Side chains at the interface of a nanobody and a TusA family protein

The target is a sulfurtransferase TusA family protein from Clostridium: MSYYKMNIIGRINLSDYSNIHDYMEIIGPEDEFTVMMENSNEEDIQVLCNMLQTEKFNILEKGGSENGWLFIRANKKK

The starting nanobody, numbered sequentially along its chain, is: QVQLQESGGGLVQPGGSLRLSCAASGFTFDTFLESWVRQAPGEGREWVSDINRDGSYTYYADSVKGRFTIARDNVKNTLYLLMDSLKSDDTAVYYCARLDISLGLPYYKFYWGQGTQVTVSS

The two are predicted to dock like this:
């Protein structure tokens, strides 16, 4: 079991989405993937969730703080 | 299903200008982000600029801010990069890239063009 973490500041640009895709290709079963986002918006979160679901990831948790950061934690089953 | 083809590259003197085009053929579904990416010989890819579907979000790498402008024509399904005040450091192959995604369906796909050469020589 490995824990992968990626941090993004600002709007999620195409470079960020490309890196997220690359992580999803190396993450195995029972590994966890967390994307931390500062100053992101709801549309970027929705796009990221759609990408994760397309690759058969389960979204375990998504949350945020009053300080403006957000996170999505996911794993890949089977 | 979507094919991207860049054009408009060429040889130009420093201080000159070029306009790159990227024509998309095939059906496009809820195109979310489009990008220009460049790669000089022996170097990694540099993400130059992004634009979203309605043009409300643009991004420019620090190396090109104030000199390059990204634009999109939704009717022609064509992406543009207007390059002004070109420098030798801008010499690279320029690719268009895009991420198609549907917020209503679990679908996304990256597309890449074949590239167009830009050479800025003294």
């Amino acid at each position: 079991m490995s824990y992968y973490k990626m941090n993004i500041i600002g709007r999620i640009n195409l470079s960020d989405y490309s890196n997220i895709h690359d992580y999803m290709e190396i993450i195995g079963p029972e590994d966890e993937f967390t994307v931390m986002m500062e100053n992101s918006n709801e549309e970027d979160i929705q796009v990221l969730c759609n990408m994760l679901q397309t690759e058969k990831f389960n979204i375990l948790e998504k949350g945020g703080s009053e300080n403006g950061w957000l996170f999505i934690r996911a794993n890949k089953k089977k | 299903q979507v094919q991207l083809q860049e054009s408009g590259g060429g040889l130009v003197q420093p201080g000159g200008s070029l306009r790159l085009s990227c024509a998309a053929s095939g059906f496009t579904f809820d195109t979310f982000l489009e990008s220009w990416v460049r790669q000089a010989p022996g170097e990694g890819r540099e993400w130059v600029s992004d634009i979203n579907r309605d043009g409300s979000y643009t991004y420019y790498a620090d190396s090109v801010k104030g000199r390059f402008t990204i634009a999109r024509d939704n009717v022609k399904n064509t992406l543009y990069l207007l390059m002004d005040s070109l420098k030798s450091d801008d010499t690279a192959v320029y690719y268009c890239a895009r991420l198609d995604i549907s917020l209503g369906l679990p679908y996304y796909k990256f597309y890449w063009g074949q590239g167009t050469q830009v050479t800025v020589s003294s």

All structures and binding outcomes described here are computed, and none has been measured.

What happens when the nanobody receives F32->Y and L33->F in CDR1, with L103->S and Y108->L in CDR3? Predicted binding is far weaker, and the start remains the running best. The mutant cannot be placed reliably on the target, so no single cause emerges. One suspect is leucine at 108, which cannot make the tyrosine's hydrogen bonds to target H21 and E55.

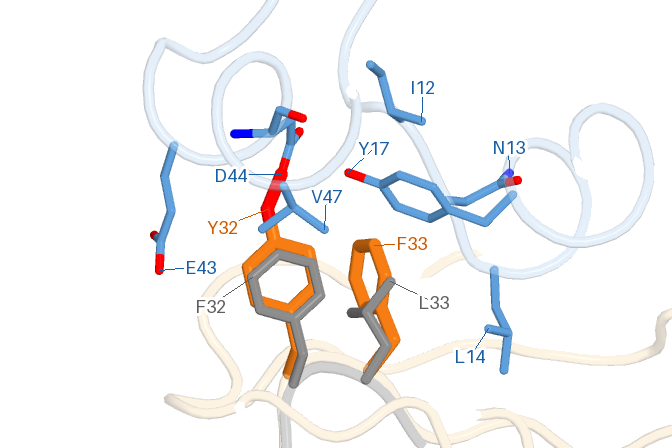
F32->Y and L33->F, with old side chains in gray, new ones in orange, and target residues including L14, Y17 and V47 in blue. Only one of the repeated predictions is pictured each time, with dashes for its possible hydrogen bonds; the discussion ignores those that don't recur across predictions.

How does I101->F in CDR3 fare? Predicted binding is about the same, and I101 stays. Both side chains rest against target V47 and N50, so the larger ring seems to add nothing useful.

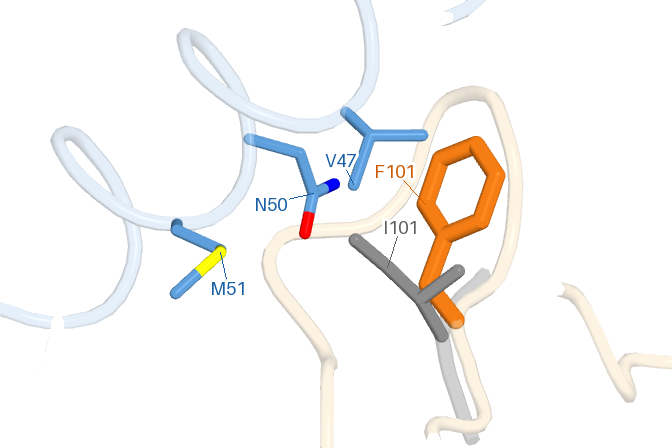
I101->F beside target V47, N50 and M51.

What about L99->D, I101->L and F110->M, all in CDR3? This mutant comes out far behind in the prediction, with no dependable pose. In the running best, L99 and F110 both cover target L14 and Y17. Burying a charge there while removing a ring is probably costly, though the replacements are not tested separately.

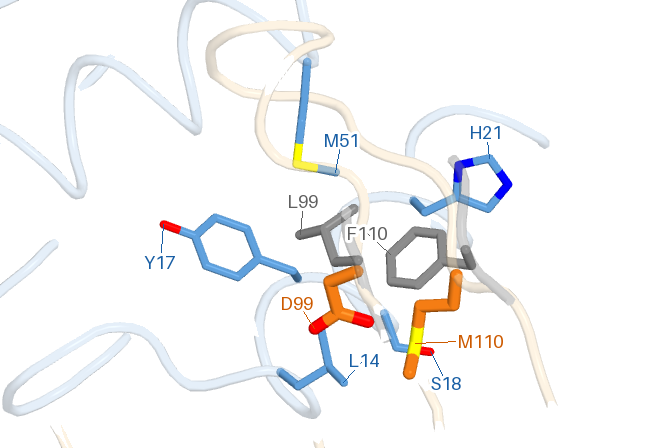
F110->M and L99->D, laid onto the earlier design's pose, near target L14, Y17 and H21.

What does Y107->S in CDR3 do? The modelled interaction gets stronger, and this mutant becomes the running best. Either residue hydrogen-bonds to target T54 through its backbone, which needs no ring. Neighbouring P106 loses its packing against that threonine, so the contacts do not explain the gain.

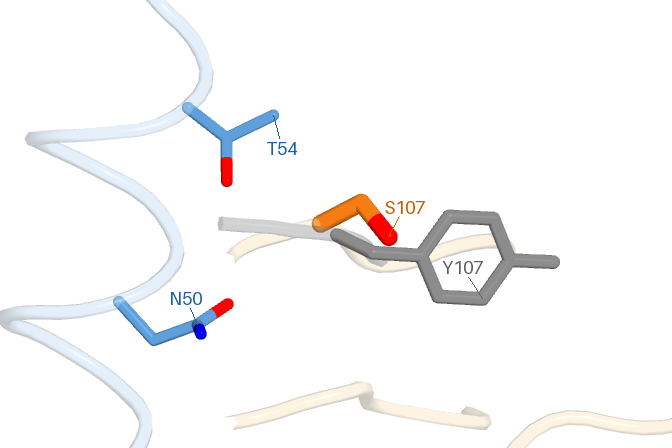
Y107->S beside target N50 and T54.

With S107 in place, what is the effect of Y108->F? The mutant is a poorer predicted binder. Phenylalanine still lies against target H21, M51, T54 and E55, but the hydrogen bonds to H21 and E55 are gone. Since only a hydroxyl is removed, those bonds probably matter, and Y108 stays.

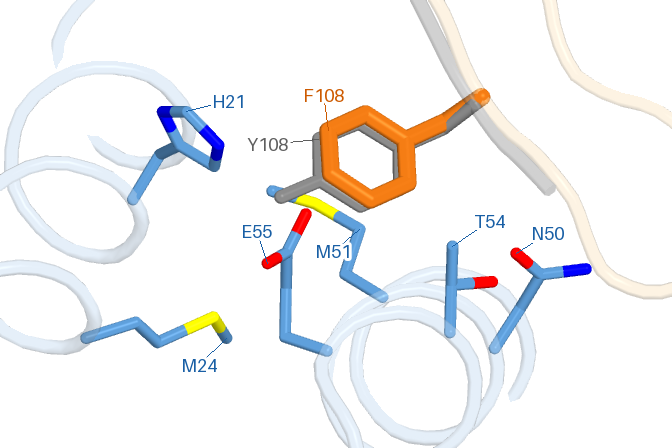
Y108->F among target H21, M51, T54 and E55.

How does N52->Q in CDR2 combine with S102->N and F110->W in CDR3? Predicted binding is weaker, and none is kept. Q52 only grazes target R11 and E43, and position 102 retains its backbone bond to target N50. W110 loses the phenylalanine's contacts with target H21 and M51, while nanobody F32 comes away from target Y17, E43 and V47. The bulkier ring may be shifting the fit, but the other replacements could contribute.

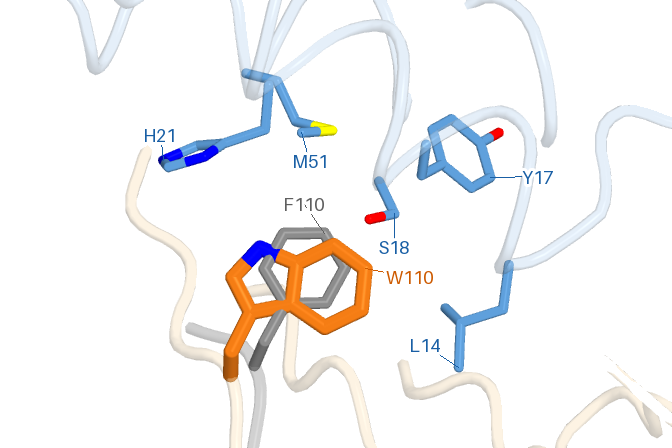
F110->W near target L14, Y17, S18, H21 and M51.

What follows from F32->M alone? The modelled interaction gets weaker, so F32 stays. Its ring sits against target Y17, E43 and V47, whereas methionine finds no lasting contact. This helical surface appears to suit a flat, rigid ring better than a flexible chain.

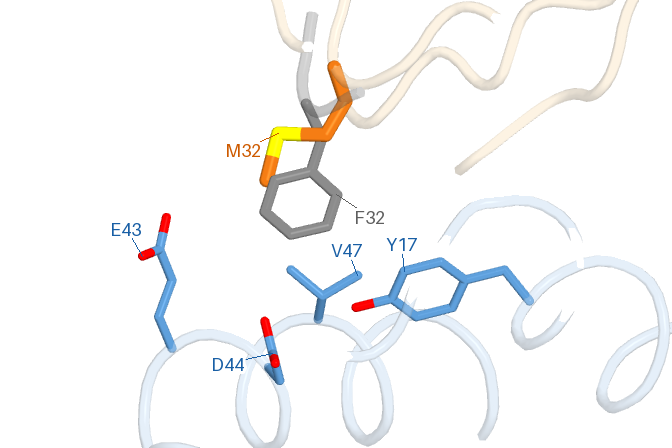
F32->M near target Y17, E43, D44 and V47.

And S35->I in CDR1? The mutant is a far poorer predicted binder and is dropped. The small serine sits against target L14, and with isoleucine no reliable complex emerges. Although leucine is a natural partner for a hydrophobic side chain, there is probably too little room for a branched one.

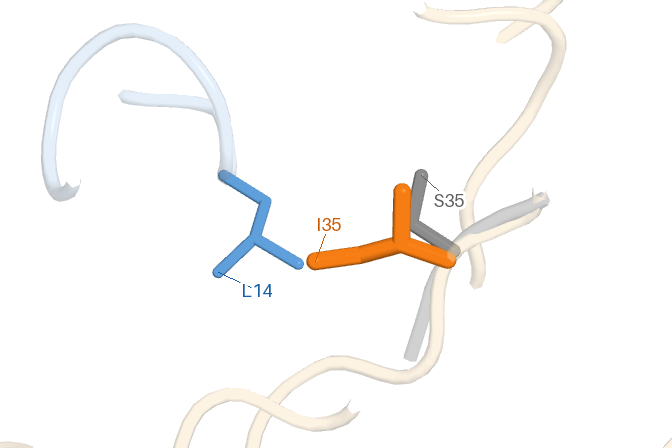
S35->I, laid onto the earlier design's pose, beside target L14.

Where do I101->T, S107->R and Y108->W leave the design? It falls far behind the running best in the prediction, and its placement is uncertain. The replaced residues contact target V47, T54 and the patch around H21 and E55. Losing the Y108 hydroxyl plausibly contributes, though its share is unknown.

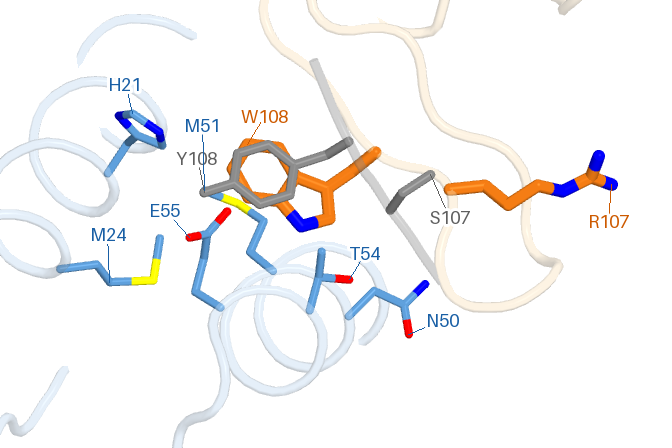
Y108->W and S107->R near target H21, N50, T54 and E55.

What if F32->H and L33->M accompany F110->L? Predicted binding is weaker, and the running best stands. H32 adds hydrogen bonds to target Y17 and D44, but M33 loses target Y17, and L110 loses target Y17 and M51. Nanobody D50 also gives up its bond to the backbone of target L14. The new polar contacts apparently do not offset these losses.

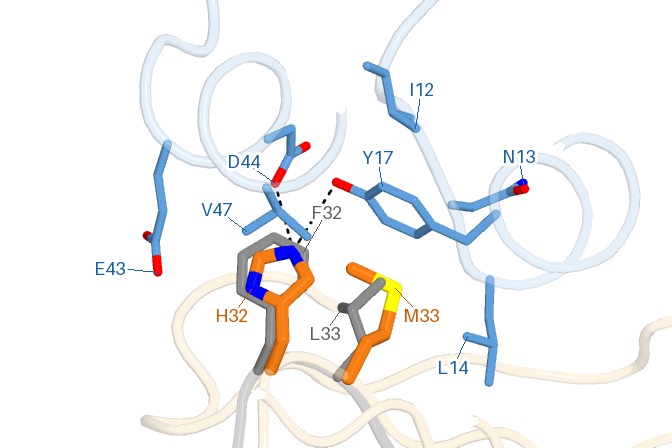
F32->H and L33->M near target N13, L14, Y17 and D44.

How does Y108->I compare with the running best? The modelled interaction gets far weaker, with no trustworthy pose, and Y108 is kept. Isoleucine lacks both the hydroxyl that bonds to target H21 and E55 and the ring that lies against target M51 and T54. Phenylalanine costs less here, which suggests that the ring has value of its own.

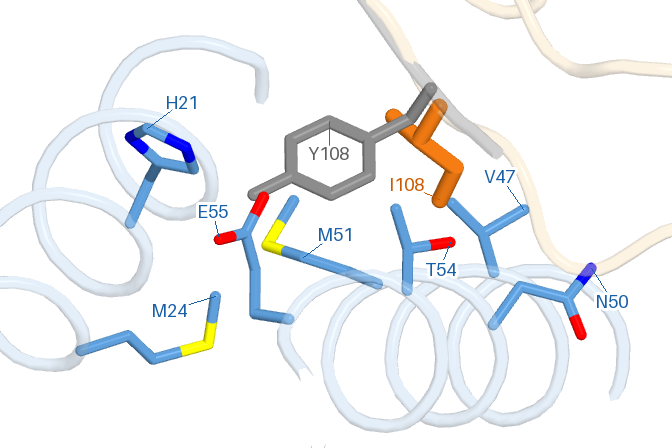
Y108->I among target H21, M51, T54 and E55.

What comes of I101->R, P106->L and F110->S in CDR3? Predicted binding is far weaker, and all are discarded. No credible pose is available to inspect. Serine could hardly fill the space F110 occupies between target L14, Y17, H21 and M51, but a charge beside target V47 or the loss of proline's rigidity could also hurt.

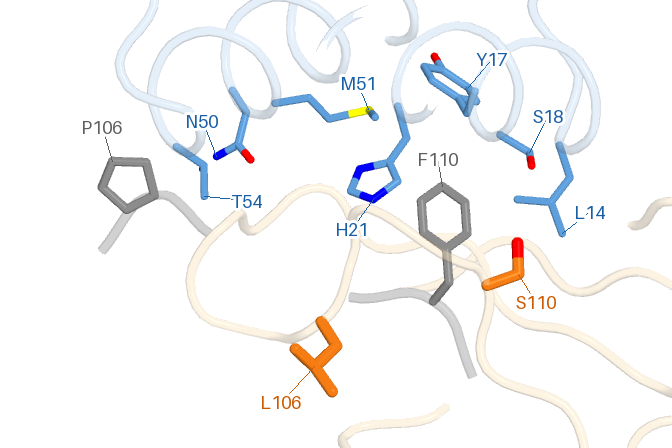
F110->S and P106->L, laid onto the earlier design's pose, near target Y17, H21, M51 and T54.

How do F32->Y, L103->R and S107->N fare together? The mutant comes out ahead in the prediction and becomes the running best. Y32 keeps the ring's packing and adds hydrogen bonds to target D44 and the backbone of E43 and D44. N107 touches target N50 and hydrogen-bonds to T54. Meanwhile R103 loses the leucine's contact with target N50, and nanobody S102 and P106 lose their backbone bonds to the target. The gain plausibly comes from 32, 107 or both.

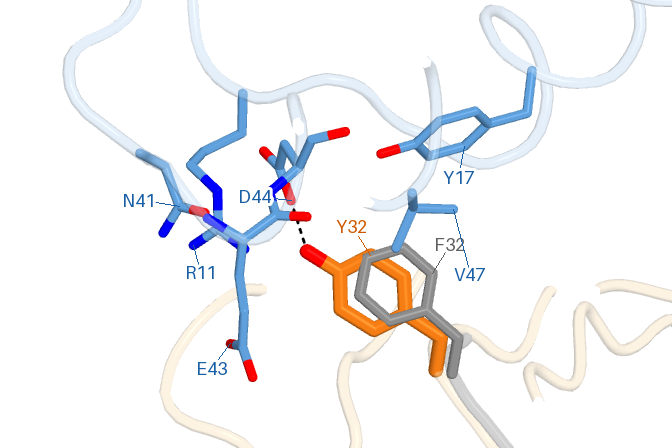
F32->Y near target Y17, E43, D44 and V47.

From this design, what do Y32->F, S102->D and N107->S do? They give a poorer predicted binder and are not kept. F32 packs as before but lacks the bonds to target E43 and D44, and D102 only brushes target N50. S107 makes backbone bonds to target N50 and T54, and nanobody P106 regains its bond to T54, yet these apparently fail to compensate.

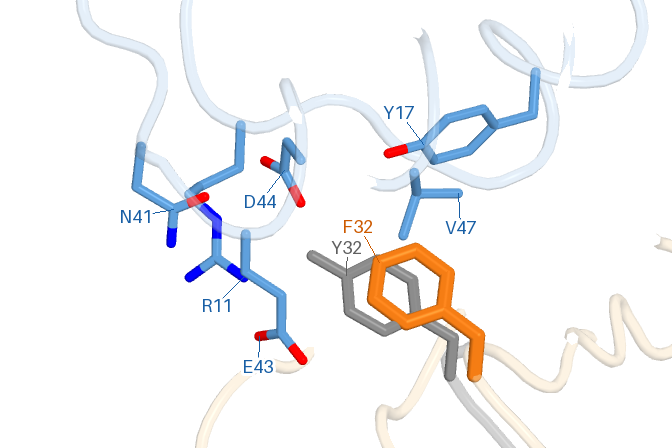
Y32->F beside target Y17, E43, D44 and V47.

What if Y32->F and S102->D come instead with Y57->E in CDR2 and R103->L? Predicted binding is stronger, making this the running best. F32 again lacks the hydroxyl's bonds, D102 hardly reaches the target, and L103 makes no steady contact. E57 gives up the tyrosine's packing against target R11 and N13, while nanobody D50 gains a salt bridge to R11. Framework W47 shifts from target L14 and S18 to N13, which nanobody L33 no longer touches. Removing Y57 may free the arginine to pair with D50, but no mutant isolates that effect.

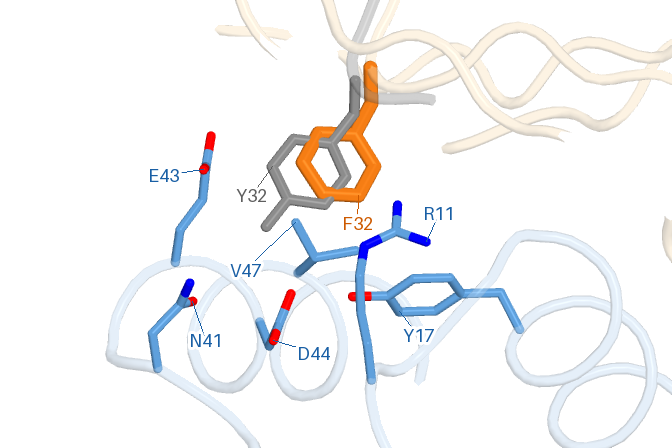
Y32->F with target R11, Y17, E43, D44 and V47.

What happens with F32->L, L33->N and F110->Y? The mutant lands far behind in the prediction, without a convincing pose, and is set aside. All three original side chains press against target Y17. Removing one ring and adding polar groups probably disrupts this hydrophobic cluster, though the individual effects are unknown.

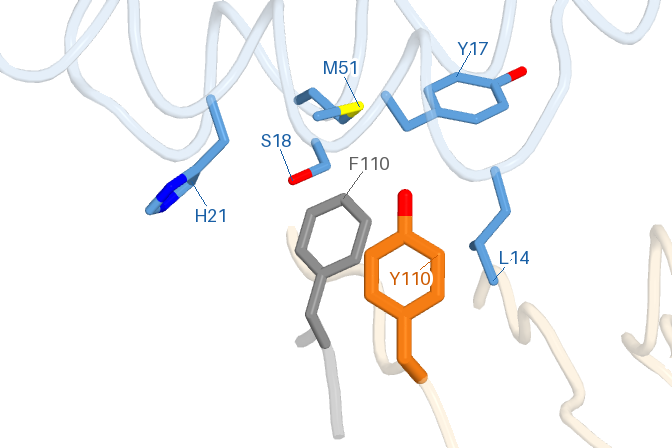
F110->Y near target Y17, S18, H21 and M51.

The best design overall carries Y57->E, S102->D and Y107->N relative to the start. It is a far better predicted binder than the start, with an interface modelled at moderate confidence. Its sequence is: QVQLQESGGGLVQPGGSLRLSCAASGFTFDTFLESWVRQAPGEGREWVSDINRDGSETYYADSVKGRFTIARDNVKNTLYLLMDSLKSDDTAVYYCARLDIDLGLPNYKFYWGQGTQVTVSS

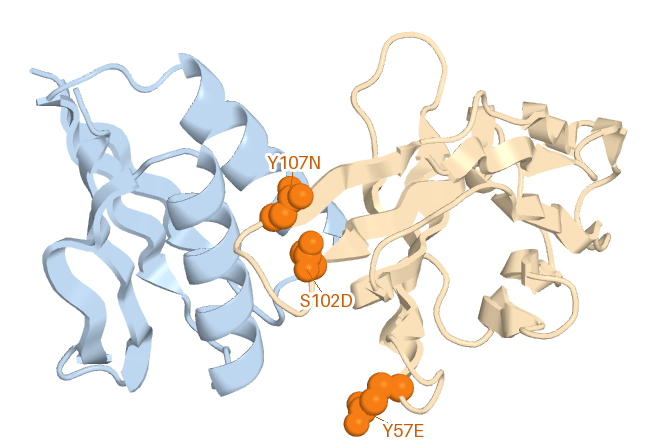
The final complex, with the target in pale blue, the nanobody in pale orange, and side chains that differ from the start as orange spheres.

Against this target, the predictions favor aromatic side chains of the right size on its helices. Nanobody Y108 supplies both a ring and a hydroxyl for target H21 and E55. Position 32 suits phenylalanine or tyrosine against target Y17, E43 and V47. F110 covers target Y17, S18, H21 and M51, and every mutant that replaces it does worse, although always with other replacements present. Nanobody L33 and L99 complete the hydrophobic cover on target Y17.

Around that core, the predictions favor a small residue at 35 beside target L14, an aspartate at 50 that can reach target R11, and a compact polar residue at 107, whose backbone bonds to target N50 and T54 in the final design. They argue against bulk at 35, a flexible chain at 32, and losing the ring or hydroxyl at 108. Less directly, they also argue against charged or polar replacements in the cluster around target L14 and Y17.